Minibinder substitutions against peptide-methionine (R)-S-oxide reductase

The target is peptide-methionine (R)-S-oxide reductase from Pseudomonadota.

Target sequence: MALAQKIEKLVLSDKEWRMKLTEKQFKILRKEGTEKPWSSPLNDEKREGVYHCAGCDLALFTSEMKYDSGTGWPSFYTHIEDALETKLDFKLIVPRTEYHCARCGGHQGHVFKDGPEPTGQRWCNNGEALRFVPHEKG

Starting binder sequence: LSEEVQKLFQEILAKDASIIMSYVKKIKKYPKSKKSDFYFKKMKKFLKKKLKKLKKKKGLESDDDEDDEDAEEYIYQLLPQ

Computed backbone of the complex, before any changes:
Amino acid sequence: MALAQKIEKLVLSDKEWRMKLTEKQFKILRKEGTEKPWSSPLNDEKREGVYHCAGCDLALFTSEMKYDSGTGWPSFYTHIEDALETKLDFKLIVPRTEYHCARCGGHQGHVFKDGPEPTGQRWCNNGEALRFVPHEKG
Amino acid sequence: LSEEVQKLFQEILAKDASIIMSYVKKIKKYPKSKKSDFYFKKMKKFLKKKLKKLKKKKGLESDDDEDDEDAEEYIYQLLPQ
């Protein structure tokens, strides 16, 4: 049986994060904000590549995992193994499942069960919480 | 949103869930349209009124511009559903 490899945590103070992040990134990654729908250029991003945590640069999703959900936020049907952790979120009437970067704890979004096959999942991500790195042409 | 304001909106949502979720449904039905803009503005006005009233009940100060921004931000939390 193969054991999952643990990602070492990156712990910084709020002051250190404010020096590293834009104010908009900080409010989302560190204070669980949600960006305005349709505001991210990643909604229209179609190139092959990898989506990293904007805070610590851990790879979170590949372009093959991305799909058009029509919701106004970048959406993925799965994630890179071990890259995300989840918690229950009781801020609204129906509990939601929040997810965040496994390395730095940076808030990314919420996962829902109305997604496409093969998972049935929609990992709904703030674009400000991501950095896209396109594949190089060989 | 501050933790204090988040808890206030949770109280408002617990009390007025059907009205709030009705606005969410209408906004989502007409994405990127004047109709969704109309319902967004109505929902924001509703939430601001409730927030101001709840702050007064609890002896808290309110600021109209700050309450406006907080209501808008709370709506963004509701819409991804």

All structures and binding effects here are computed predictions, and none has been tested by experiment.

1. D16N removes a negative charge from binder helix 1, where D16 has no steady contact with the target. Predicted call: far worse. The variant has no reliable placement on the target, and the contacts do not explain why. The starting design remains the current lead.

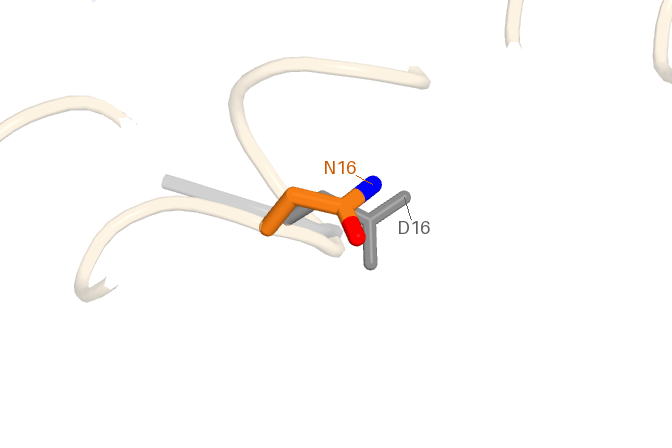
D16N, with the old side chain gray and the new one orange; target residues, blue in close-ups, are too distant to appear here. Only one of the repeated predictions is pictured each time, with dashes for its possible hydrogen bonds; some don't hold up in repeat predictions, and the text doesn't count them.

2. Y76W and Q77N change binder helix 3. Y76 rests against target T34, K36 and P37, and Q77 makes a backbone hydrogen bond to target R96. Against the current lead, the variant loses heavily on predicted affinity. No dependable bound arrangement emerges. The larger ring, the shorter amide or their combination could be responsible.

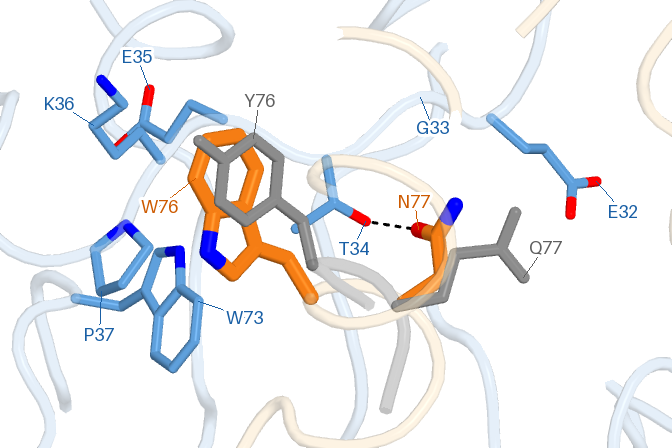
Y76W and Q77N beside target residues E32 through P37 and W73.

3. A17W places a bulky ring in binder helix 1, where A17 only grazes target I93. Against the target, the variant is predicted to perform far worse than the current lead. Its docking is uncertain. There may be too little room for tryptophan between the helix and this target loop.

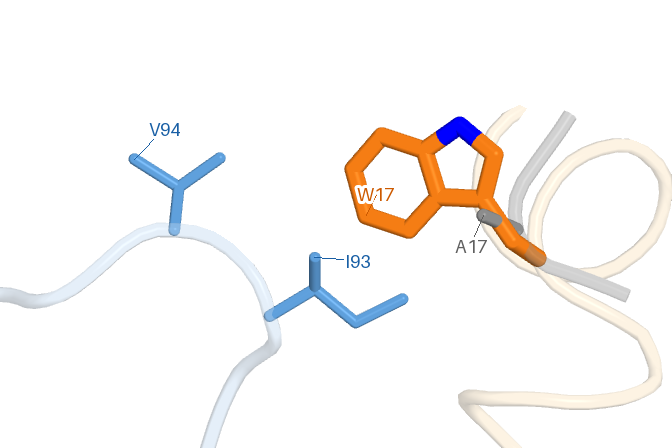
A17W near target I93 and V94.

4. K32Y and P80V are paired. Binder loop residue K32 lies against target W38, while P80 in helix 3 touches target W73 and F112 and makes a backbone hydrogen bond to R122. In modelled binding, the variant underperforms the current lead. The complex is too uncertain to show new contacts, and the substitutions' effects cannot be separated.

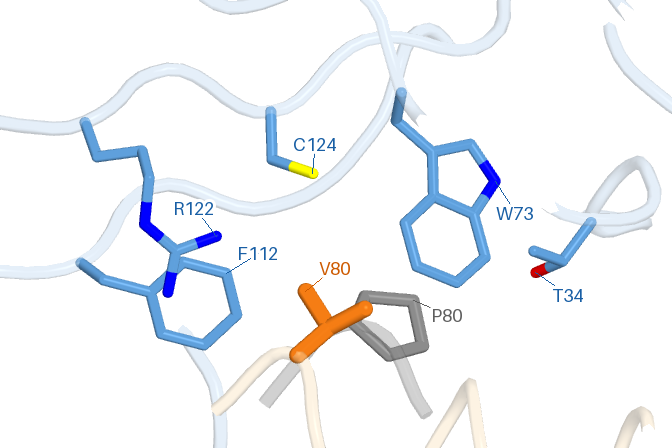
P80V among target T34, W73, F112, R122 and C124.

5. Y76H and L78E make binder helix 3 more polar. Y76 contacts target T34, K36 and P37, and L78 meets target L92. The variant is expected to leave the binder much less able to bind. It finds no convincing position. A carboxylate beside leucine is plausibly costly, though the smaller ring at 76 may also contribute.

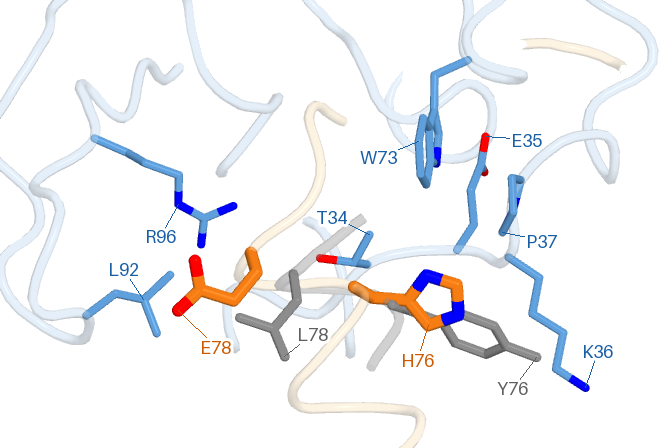
Y76H and L78E with target T34 through P37, W73, L92 and R96.

6. K32G removes the binder side chain that touches target W38, and P80K replaces the proline lying against target W73 and F112. Entry note: the variant is predicted to bind about as tightly as the current lead, and is not carried forward. G32 loses the W38 contact. K80 keeps proline's partners, reaches target T34, H110 and C124, and hydrogen-bonds to H110. Binder E73 gains a hydrogen bond to the target T34 backbone, and Y76 reaches target E35. However, binder Q77 loses its bond to target R96, and L79 leaves target P37 and W73. The gains and losses may cancel.

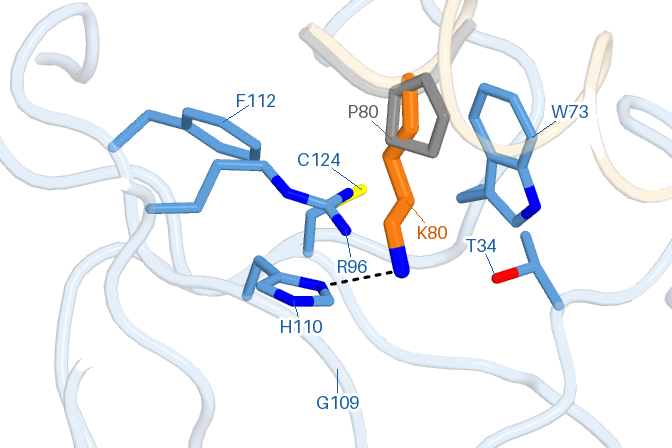
P80K among target T34, W73, R96, H110, F112 and C124.

7. M21L alters a binder helix 1 residue that touches target I93. Computed call: far worse. No clear binding mode appears. Both side chains are hydrophobic, so shape is the likelier issue: branched leucine may lack the reach or flexibility of methionine.

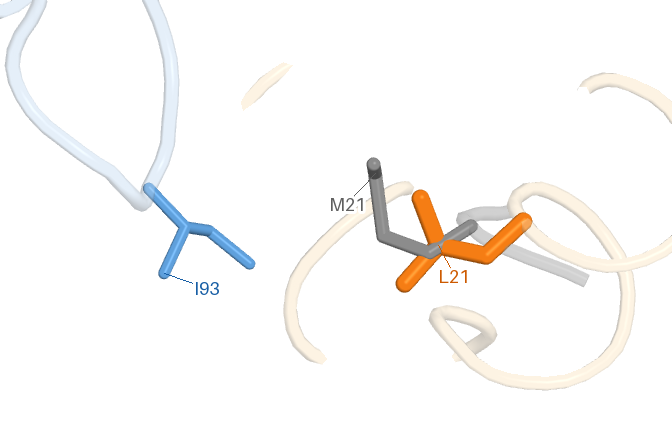
M21L beside target I93.

8. Q10D shortens a binder helix 1 side chain and makes it acidic. Q10 hydrogen-bonds to the backbone of target F90 and leans on K91. Against the current lead, the variant loses by a wide margin on modelled affinity. Its placement is unresolved. Aspartate may fall short of that backbone, and it lacks glutamine's hydrogen-bond donor.

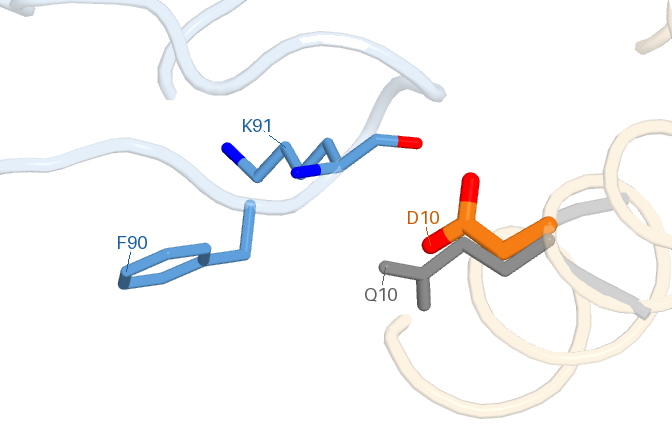
Q10D overlaid on the earlier design's pose, near target F90 and K91.

9. L13Y and M21F put aromatic rings into binder helix 1. L13 sits against target L92 and I93, and M21 also meets I93. Against the target, the variant is computed to perform much worse than the current lead. No trustworthy interface forms. One or both rigid rings may crowd this aliphatic patch.

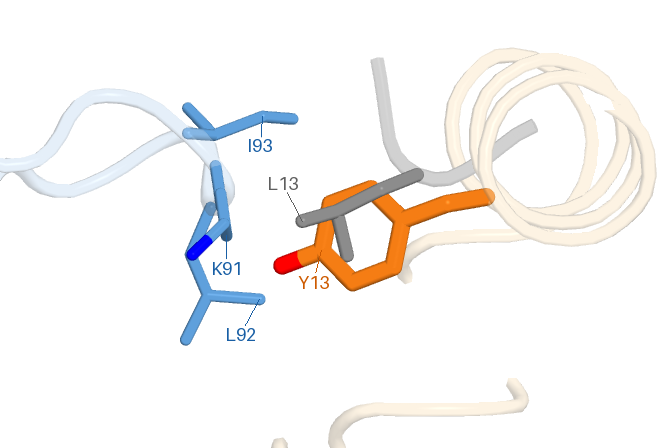
L13Y beside target K91, L92 and I93.

10. K32Y is combined with L79I. Binder K32 touches target W38, and L79 in helix 3 touches target P37 and W73. The variant's predicted binding falls far short of the current lead's. Its contacts cannot be read reliably. Isoleucine branches close to the backbone and may fit the helix less well, but the tyrosine could equally be responsible.

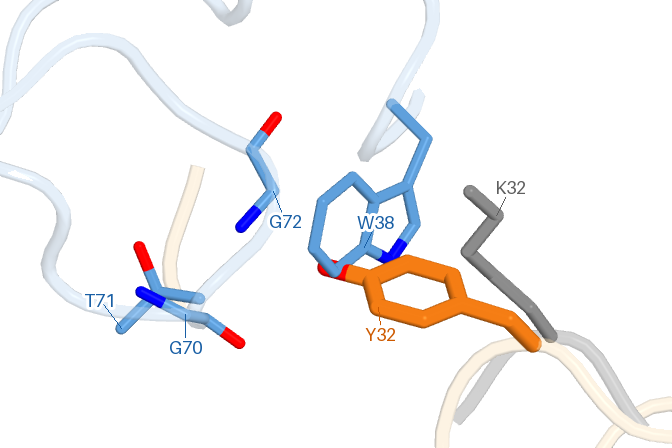
K32Y overlaid on the earlier design's pose, near target W38, G70, T71 and G72.

11. Q10E and P80Y change distant parts of the binder sequence. Q10 engages target F90 and K91, while P80 engages target W73, F112 and R122. The variant is expected to leave the binder less able to bind. The bound geometry is doubtful. Losing the amide donor at 10 would fit both this result and Q10D, although the ring at 80 confounds that reading.

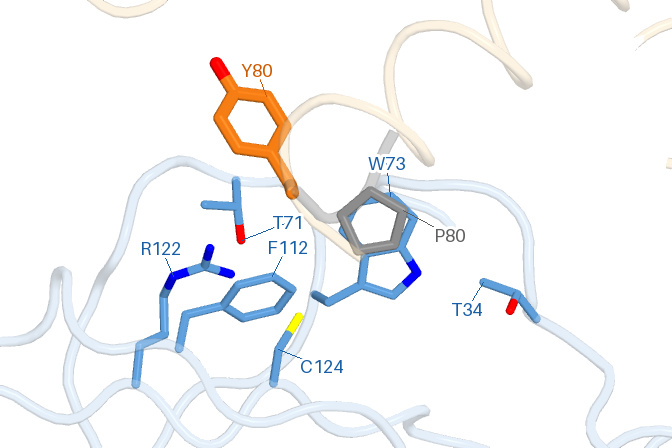
P80Y among target T34, T71, W73, F112, R122 and C124.

12. L79R introduces a positive charge where binder L79 lies against target P37 and W73. Entry note: the variant is modelled as binding far less tightly than the current lead. It does not settle into a credible complex. These target rings probably suit a compact hydrophobic partner better than a long, charged one.

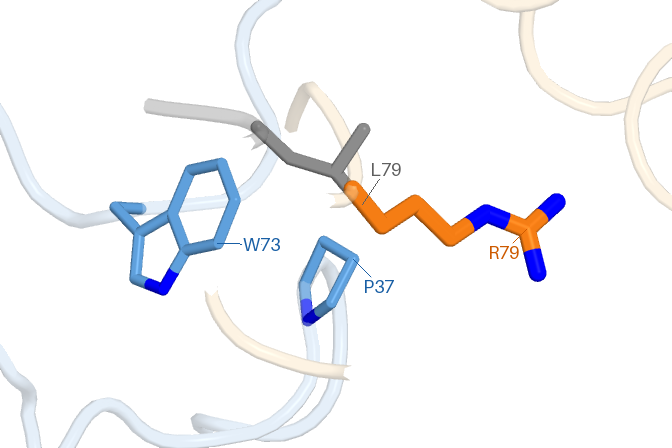
L79R overlaid on the earlier design's pose, beside target P37 and W73.

13. K32V puts a short, branched side chain in the binder loop, where K32 meets target W38. Predicted call: far worse. No firm placement is found. Valine may fail to reach along the indole ring or may restrict the loop. Contact loss alone is an incomplete explanation, since glycine is tolerated alongside P80K.

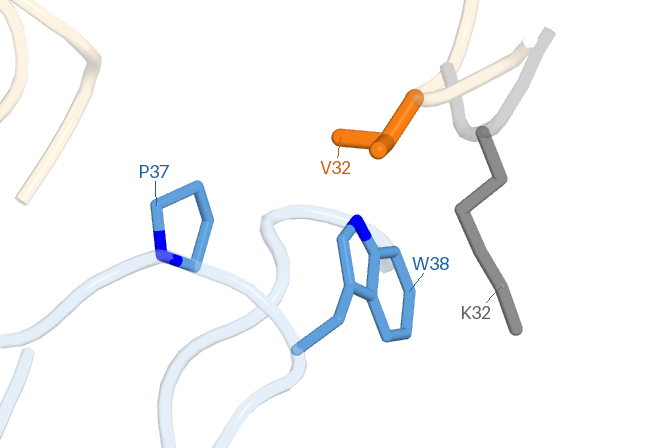
K32V near target P37 and W38.

14. K32R and P80M install long side chains. Binder K32 contacts target W38, and P80 contacts target W73 and F112, with a backbone hydrogen bond to R122. Against the current lead, the variant wins on predicted affinity, and both substitutions are carried forward. R32 stays against W38, while M80 touches target T34, W73 and C124. As in variant 6, binder E73 bonds to the target T34 backbone, Y76 gains target E35, and L79 loses target P37 and W73. Arginine may lie well against tryptophan, and flexible methionine may fill the site near C124 better than proline. Neither substitution is tested alone.

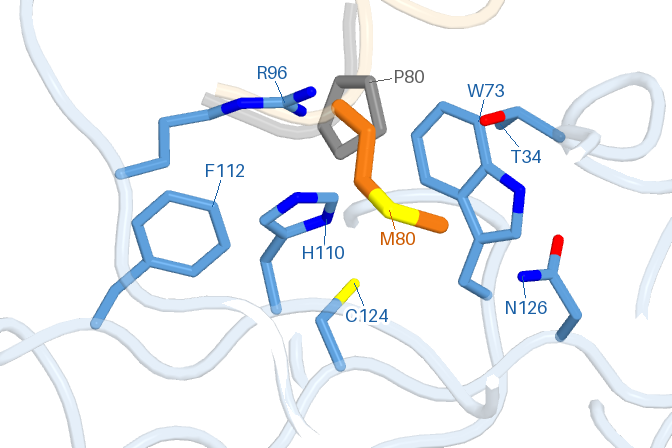
P80M among target T34, W73, R96, H110, F112, C124 and N126.

15. Y74F removes a hydroxyl from binder helix 3, where Y74 rests on target L92. Against the target, the variant is predicted to perform better than the current lead, and replaces it. F74 keeps the same partner, so the contacts alone do not explain the gain. A less polar ring is plausibly easier to bury beside leucine.

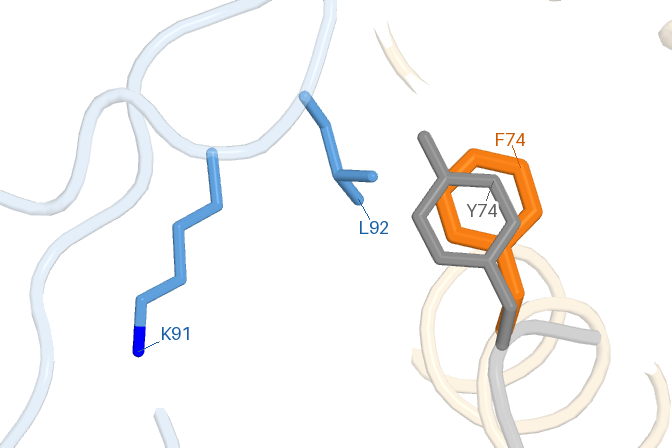
Y74F beside target K91 and L92.

16. A14L and Y76W enlarge two binder side chains. A14 in helix 1 has no persistent target contact, while Y76 spans target T34, E35, K36 and P37. In computed binding, the variant outperforms the current lead, and both substitutions are kept. L14 now reaches target I93, as does binder Q10, and W76 covers the same residues as tyrosine. Added hydrophobic contact, a broader ring or both may help. Y76W also appears in variant 2, so its companion substitution or the surrounding sequence seems to matter.

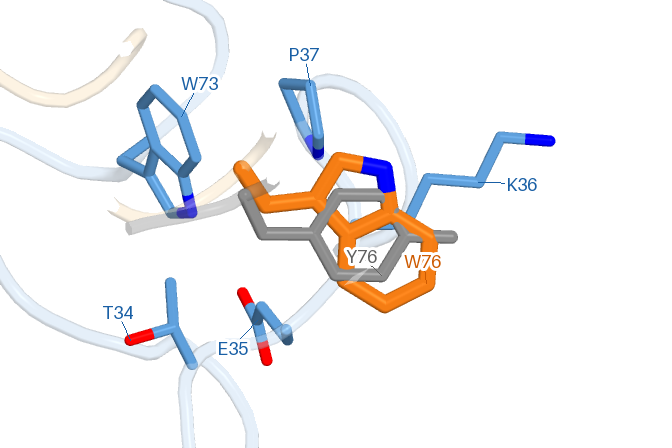
Y76W with target T34, E35, K36, P37 and W73.

17. K41E reverses a charge in binder helix 2, and A71V adds bulk in helix 3. Neither original residue consistently touches the target. The variant is expected to leave the binder about as able to bind as the current lead, and is not kept. The new residues also make no steady contact, which probably explains the tie.

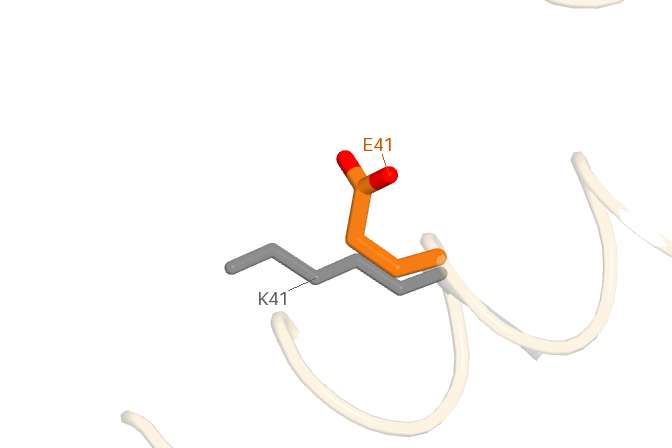
K41E, with no target residue near enough to be drawn.

18. L60E adds a charge in a binder loop, where L60 has no lasting target contact. Entry note: the variant is predicted to bind about as tightly as the current lead, which stays unchanged. E60 likewise remains off the interface, so its chemistry likely has little bearing on binding.

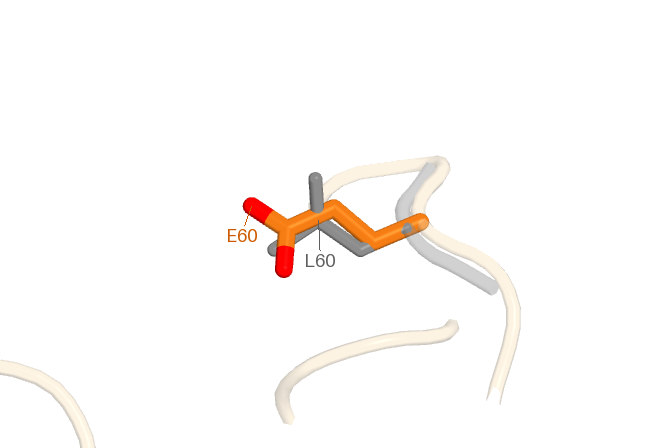
L60E, with no target residue close enough to show.

The best design overall is variant 16, which carries A14L, K32R, Y74F, Y76W and P80M and is predicted to bind far better than the starting design.

Final binder sequence: LSEEVQKLFQEILLKDASIIMSYVKKIKKYPRSKKSDFYFKKMKKFLKKKLKKLKKKKGLESDDDEDDEDAEEFIWQLLMQ

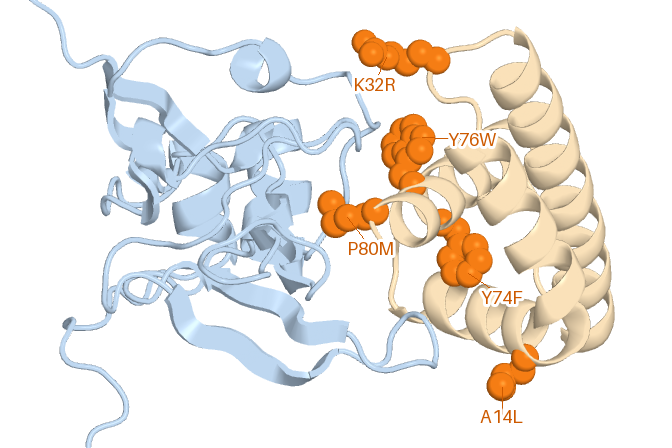
The whole final complex, with the target pale blue, the binder pale orange and the side chains that differ from the start as orange spheres.

The predictions favor hydrophobic cover for target L92 and I93. In the confidently modelled final interface, binder L13, L14, F74 and L78 provide it, and phenylalanine is preferred to tyrosine at 74. Nearby, binder Q6 and Q10 hydrogen-bond to the backbone of the same target loop, which suggests keeping long, neutral amides there.

Elsewhere, they favor a broad aromatic ring at binder position 76 across target T34 through P37, a long, positively charged side chain at 32 against target W38, and leucine at 79, which again touches target W73 in the final model. Position 80 is best served by flexible, hydrophobic methionine, which ends up against target W73, F112 and C124. Binder Q81 lies against target L92, R96 and F112, and both M80 and Q81 make backbone hydrogen bonds to target R122. The support for R32 with M80, and for L14 with W76, applies to each pair together.

The predictions argue against acidic residues at binder position 10, tryptophan at 17, valine at 32 and arginine at 79. Paired substitutions also caution against aromatic rings at 13 and 21, and against histidine at 76 with glutamate at 78. Binder D16 and M21 are best retained: neither has a steady contact in the final interface, yet a conservative substitution at either sharply weakens the starting design's predicted binding. The substitutions tried away from the interface at 41, 60 and 71 bring no predicted gain.